# Designing a nanobody against a Nocardia YbaB/EbfC protein

The target is a nucleoid-associated protein of the YbaB/EbfC family from Nocardia.

Target sequence: MNQAMDELEARANRTLNRLRDLADQMAEVRVRETSSDGAITVVVDGNGTLQDLTLSTAIAKLTPAEFERVLVGTAGRAAQRAFAERGDLVNAFNEELRE

Starting nanobody, numbered sequentially along the chain: DVQLVESGGGLVQAGGSLRLSCAASGFTFGIVVYYWGRQAPGKGREWVSGIVSSNGSTAYASSVKGRFTISRDNAKNTLYLQMNNLKPEDTALYYCVKTDLYYGVARGGVGALSYWGQGTQVTVSS

Structure prediction before any mutation:
Amino acid sequence: MNQAMDELEARANRTLNRLRDLADQMAEVRVRETSSDGAITVVVDGNGTLQDLTLSTAIAKLTPAEFERVLVGTAGRAAQRAFAERGDLVNAFNEELRE
Amino acid sequence: DVQLVESGGGLVQAGGSLRLSCAASGFTFGIVVYYWGRQAPGKGREWVSGIVSSNGSTAYASSVKGRFTISRDNAKNTLYLQMNNLKPEDTALYYCVKTDLYYGVARGGVGALSYWGQGTQVTVSS
């Protein structure tokens, strides 16, 4: 009984440490995406939350409607890449649990 | 429920200066780009200058860079455009725009909402 409980506690602690590591890795996800014309650069985190936005002089070549499309497209691509990176972290975590 | 009110336009001689203001009110969600656009008679709208509210990043059309300065007063929630060394080709209706960039759960992706002011006329005589 005591040896079985000690082994269960050790396994639980290893899983908690791996969950903590995953949470840290996910919190560190940052994806930078720049539009093809160079006008807009965005940074998103692992949830797709916008962290930063930078404009360049190339933005003045865009109409207001084009500006909106480029802005949304650039941020959308950044978010898609961030979600893919999160997926990779989860897959790696699951592989660690099998080991 | 976002409202944008421009002021400060008028008639000025070439080489003169004007300062445009845009008082913004209403809710802000996500990262915001404030910008000035302009529309000259018989022409399409063009992007003039913008500022990102969160980090102060700015950009200018090449035709106005060095002559125009965009700024924002957080306490007054007001966007400014200082226009120096004005030229007849700067004659246009100037309008401010607030573009909120956000991730929409119902949308399932990134979206943008743009709010437009009515505009203030700038006329530069030769």

All structures and binding effects here are computed predictions, with no experimental measurement behind them.

## CDR3 and the target's helical face

Step 1. What does Y35->G/L101->I/Y103->F do to the starting binder?

Prediction: The calculation disfavors it, so the start remains the parent, the best design so far. Glycine gives up the ring that rests on target F67, and I101 keeps target L50 and L71 but loses V72 and A75. F103 shifts from target F83 to G48, T49 and L50. Thinner coverage of the helix may be the cost.

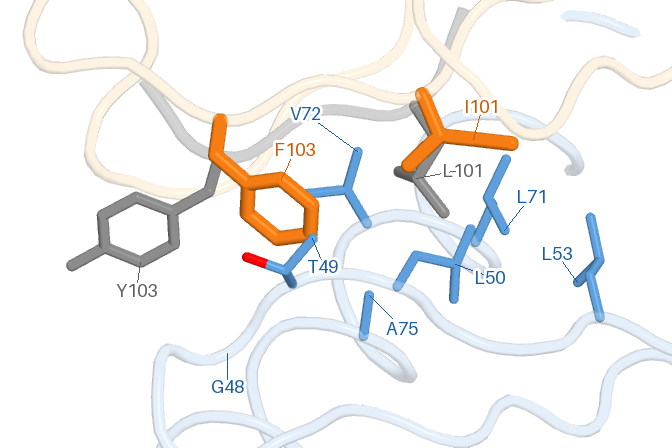
L101->I/Y103->F near target L50 and L71, with old side chains gray, new ones orange and target residues blue. Here and below, any dashes link polar atoms that lie close in one sampled model; a bond that most other predictions lack is treated as absent in the text.

Step 2. How does S57->L/Y103->L fare?

Prediction: The predicted effect is negative. L57 lies against target T54 and L55 but lacks serine's hydrogen bond to the L55 backbone. L103 leaves target F83 for G48 and L50. Either loss could matter, and neither substitution is kept.

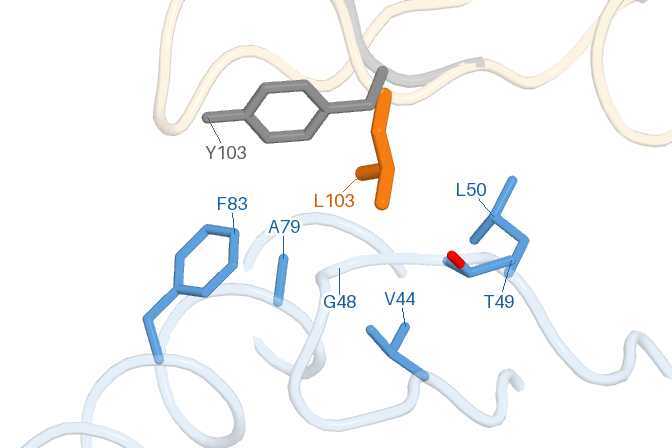
Y103->L with target G48, L50 and F83.

Step 3. What follows from T99->V/L101->V?

Prediction: The pair is predicted to be neutral, and the parent stays. V99 leaves target F67 and only grazes E68 and L71. The shorter V101 gives up target V72 and A75 but holds L50 and L71, which may be its more important partners.

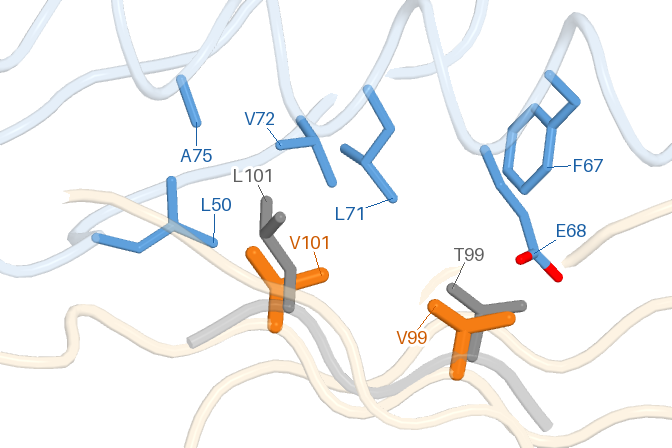
T99->V/L101->V with target L50, F67, E68 and L71.

Step 4. What about T99->I alone?

Prediction: This variant is less likely to bind, by the model, and is dropped. Isoleucine keeps target F67 and adds E68 and L71, but binder L101 loses target A75 and binder V110 loses target G76. Extra bulk may push the rest of CDR3 out of place.

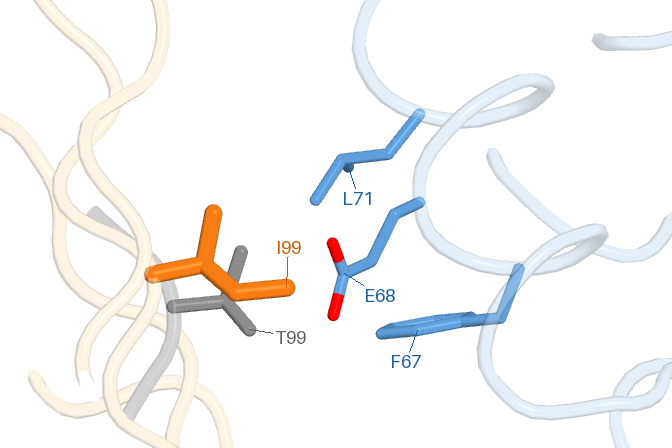
T99->I with target F67, E68 and L71.

## CDR2 and the target's strand

Step 5. How does the model respond to N55->I/S57->H/A112->E?

Prediction: It strongly disfavors the set and cannot place the variant reliably. In the parent, which stays, N55 hydrogen-bonds to target D52 and the L53 backbone, and S57 to the target's L55 backbone. Isoleucine's side chain cannot hydrogen-bond, and E112 might repel target E68, but the causes cannot be separated.

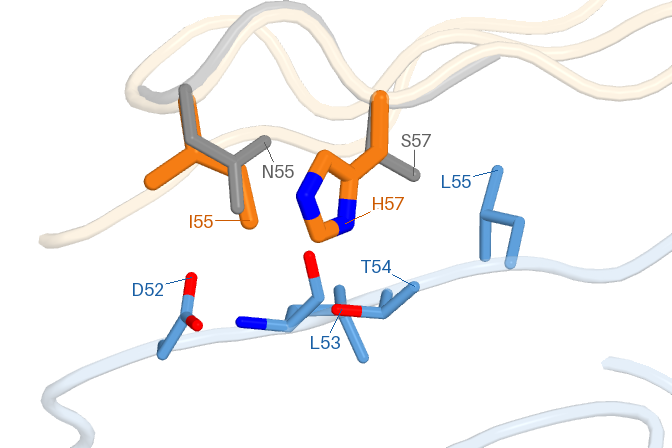
N55->I/S57->H laid onto the parent's pose, beside target D52 through L55.

Step 6. What is the effect of G50->F/S114->V?

Prediction: The pair is predicted to be highly deleterious and is discarded, its binding geometry uncertain. Binder G50 just brushes target L55, so a ring may crowd that spot. Valine also removes the hydroxyl with which binder S114 can hydrogen-bond to target E68.

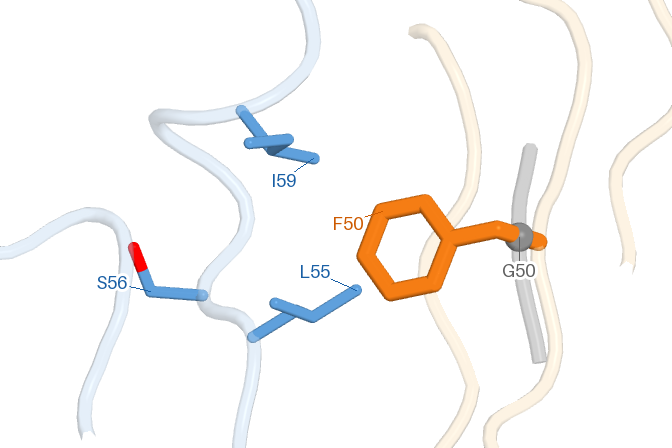
G50->F with target L55, S56 and I59.

Step 7. What does G50->V do by itself?

Prediction: The predicted effect is strongly negative, so glycine stays. No trustworthy arrangement of the complex emerges, and here one substitution is responsible. A side chain that branches close to the backbone may fit poorly beside target L55.

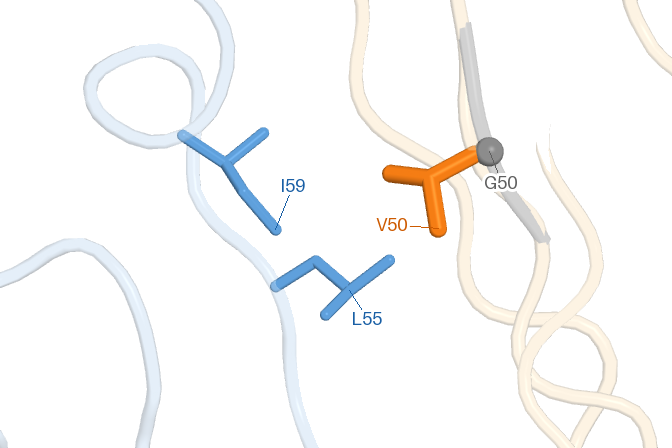
G50->V laid onto the parent's pose, beside target L55 and I59.

Step 8. How does V52->L/R107->W compare with the parent?

Prediction: By the model it is far less likely to bind, and it is set aside with its placement unresolved. In the parent, V52 sits against target L53 and L55, while R107 has no lasting contact. Leucine may be too long for that patch, though tryptophan could also disturb CDR3.

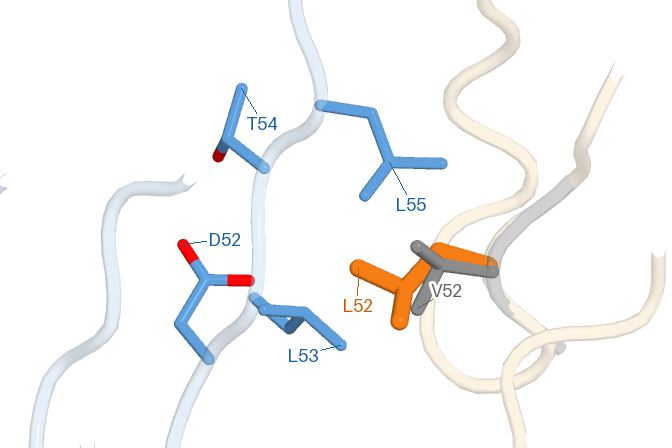
V52->L laid onto the parent's pose, beside target L53 and L55.

Step 9. And I51->T/V52->L?

Prediction: The calculation strongly disfavors this pair, so the parent is unchanged. Again there is no dependable docked structure. Binder I51 only skims target L55, though threonine might weaken the nanobody's own packing. Suspicion falls on V52->L, shared with step 8, but it is never tested alone.

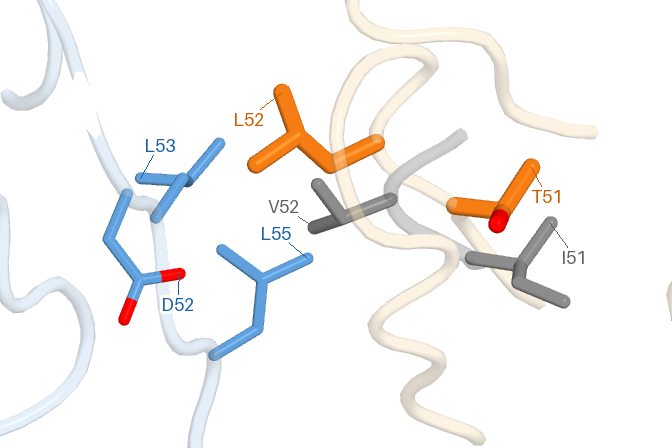
I51->T/V52->L with target D52, L53 and L55.

Step 10. What comes of G50->Y/A59->V/T99->V?

Prediction: The set is predicted to be deleterious and is not kept. Y50 reaches target L55, I59 and F67, V59 trades target S56 for I59, and V99 trades target F67 for E68. Meanwhile binder I31, Y35 and R45 lose target L53, F67 and P64, respectively. A large residue can therefore fit at position 50, but perhaps only by displacing other contacts.

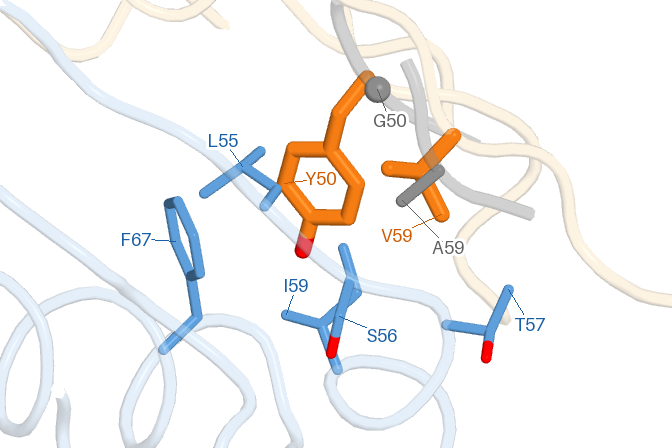
G50->Y/A59->V with target L55, I59 and F67.

## CDR1 and its neighboring loops

Step 11. How does I31->L/N55->D/Y103->K fare?

Prediction: The predicted effect is sharply negative, and the parent stays. The variant's contacts cannot be read with confidence. D55 would put a negative charge beside target D52, and K103 removes the ring that meets target F83. The part played by L31 is unknown.

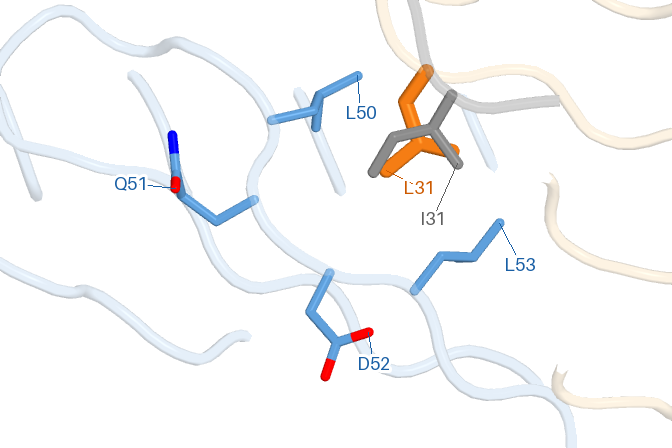
I31->L with target L50, D52 and L53.

Step 12. What happens with I31->Q?

Prediction: The calculation is indifferent, so isoleucine stays. Q31 retains target L50 but loses D52 and L53. Binder Y103 leaves target F83 and hydrogen-bonds to the backbone of target G48, which may offset the lost packing.

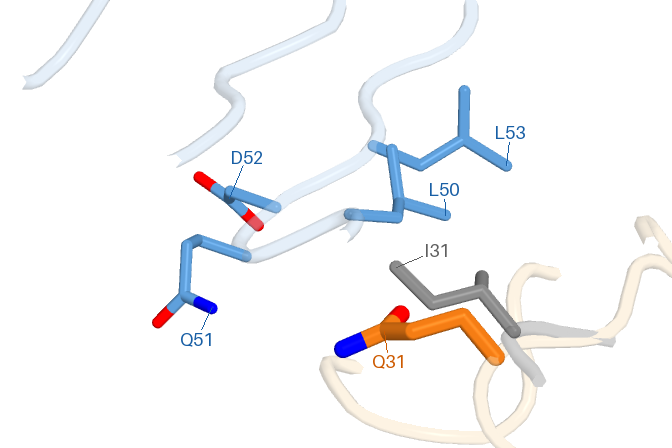
I31->Q with target L50, D52 and L53.

Step 13. What does I31->L/S57->Q/A112->L do?

Prediction: It is favored by the calculation and becomes the parent. Q57 preserves the hydrogen bond to the target's L55 backbone while adding packing against that residue. L112 leans on target E68 and V72, where alanine hardly reaches V72. These gains plausibly outweigh losses that include L31's contact with target L53.

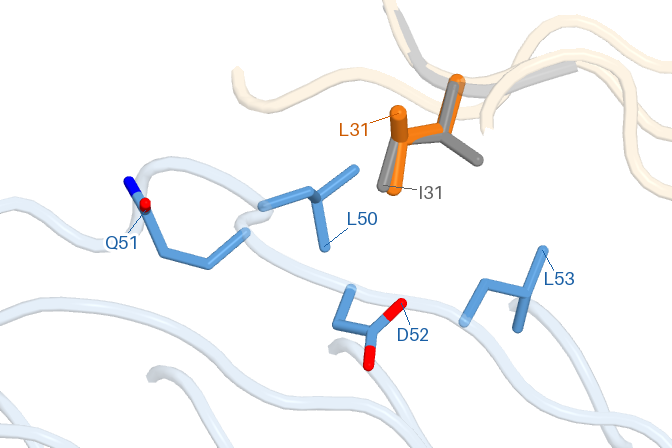
I31->L beside target L50 through L53.

Step 14. What is the effect of the reversal L31->I?

Prediction: The predicted effect is positive, giving a new parent. Isoleucine regains target L53 while keeping L50 and D52, so its shape appears to suit this strand better than leucine's. The gain in step 13 therefore seems to come from S57->Q, A112->L or both.

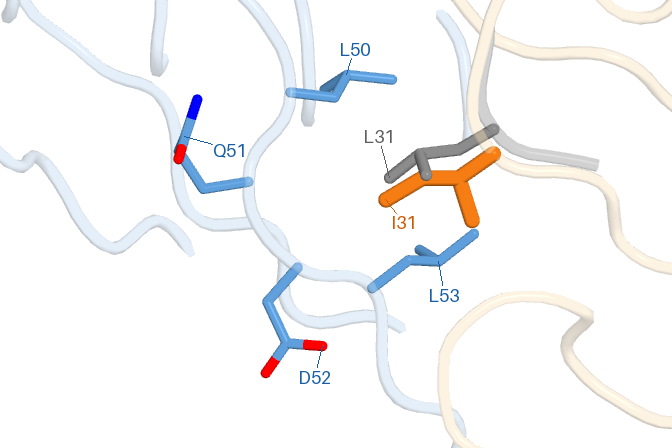
L31->I with target L50, D52 and L53.

## The loops across strand and helix

Step 15. How does L101->V/Y102->W compare?

Prediction: This variant is more likely to bind, by the model, and is carried forward as the parent. V101 holds target L50 and L71 but releases A75, and binder L112 gains target L71. W102, like the tyrosine, merely grazes target L50. These small shifts do not clearly explain the gain, and neither substitution can be credited alone.

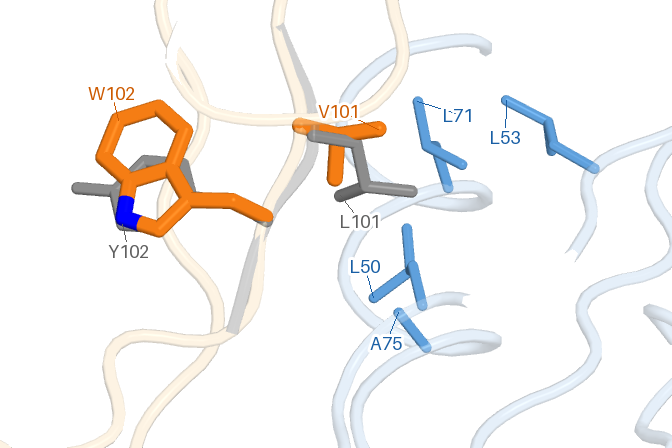
L101->V/Y102->W with target L50, L71 and A75.

Step 16. What follows from Q57->N/L112->A?

Prediction: The calculation disfavors the pair, so Q57 and L112 stay. N57 keeps the backbone hydrogen bond but no longer packs against target L55. A112 retains target E68 and loses L71 and V72. Both side chains are shorter, suggesting that reach matters at one or both positions.

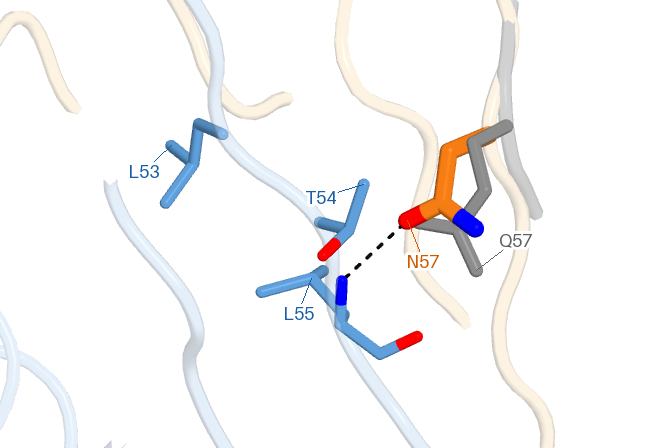
Q57->N with target L53, T54 and L55.

Step 17. What about V33->I/S53->A/V105->K?

Prediction: The set is predicted to be neutral and is not adopted. I33 meets target L53 and F67 just as valine does, and binder position 53 has no persistent contact before or after. K105 picks up target N47, without a net benefit for the set.

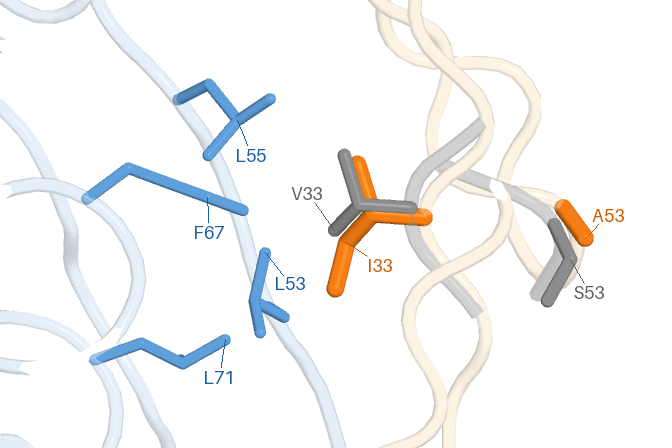
V33->I/S53->A with target L53, L55, F67 and L71.

## The whole interface

The best design is the parent from step 15, which carries S57->Q/L101->V/Y102->W/A112->L. The calculation strongly favors it over the start and models its interface with confidence.

Final sequence: DVQLVESGGGLVQAGGSLRLSCAASGFTFGIVVYYWGRQAPGKGREWVSGIVSSNGQTAYASSVKGRFTISRDNAKNTLYLQMNNLKPEDTALYYCVKTDVWYGVARGGVGLLSYWGQGTQVTVSS

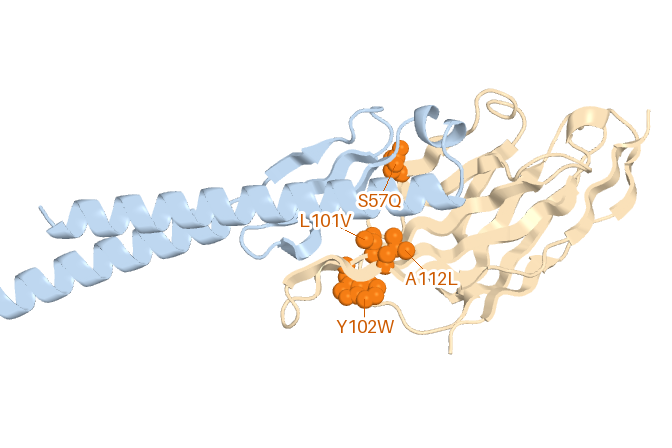
The final complex, with the target pale blue, the binder pale orange and side chains that differ from the start as orange spheres.

The predictions favor a binder that covers the target's hydrophobic strand and helix residues while keeping specific hydrogen bonds. Along the strand, binder I31, V33, W47 and V52 supply nonpolar surface for target L50, L53 and L55. Binder N55 and Q57 offer neutral polar groups to target D52 and the strand's backbone, and glutamine is long enough to pack as well.

On the helical face, binder R45 and W116 meet target P64, binder Y35 and T99 meet target F67, and binder Y103 reaches target A79 and F83. Aliphatic side chains at binder 101, 110 and 112 together cover target L71, V72 and A75, while binder S114 hydrogen-bonds to target E68.

Single substitutions in the binder argue against valine at 50, isoleucine at 99 and leucine at 31. Less directly, the combined substitutions favor keeping glycine at 50, valine at 52, aromatic rings at 35 and 103, and uncharged hydrogen-bonding side chains at 55, 57 and 114. They also argue against shortening Q57 and L112 together.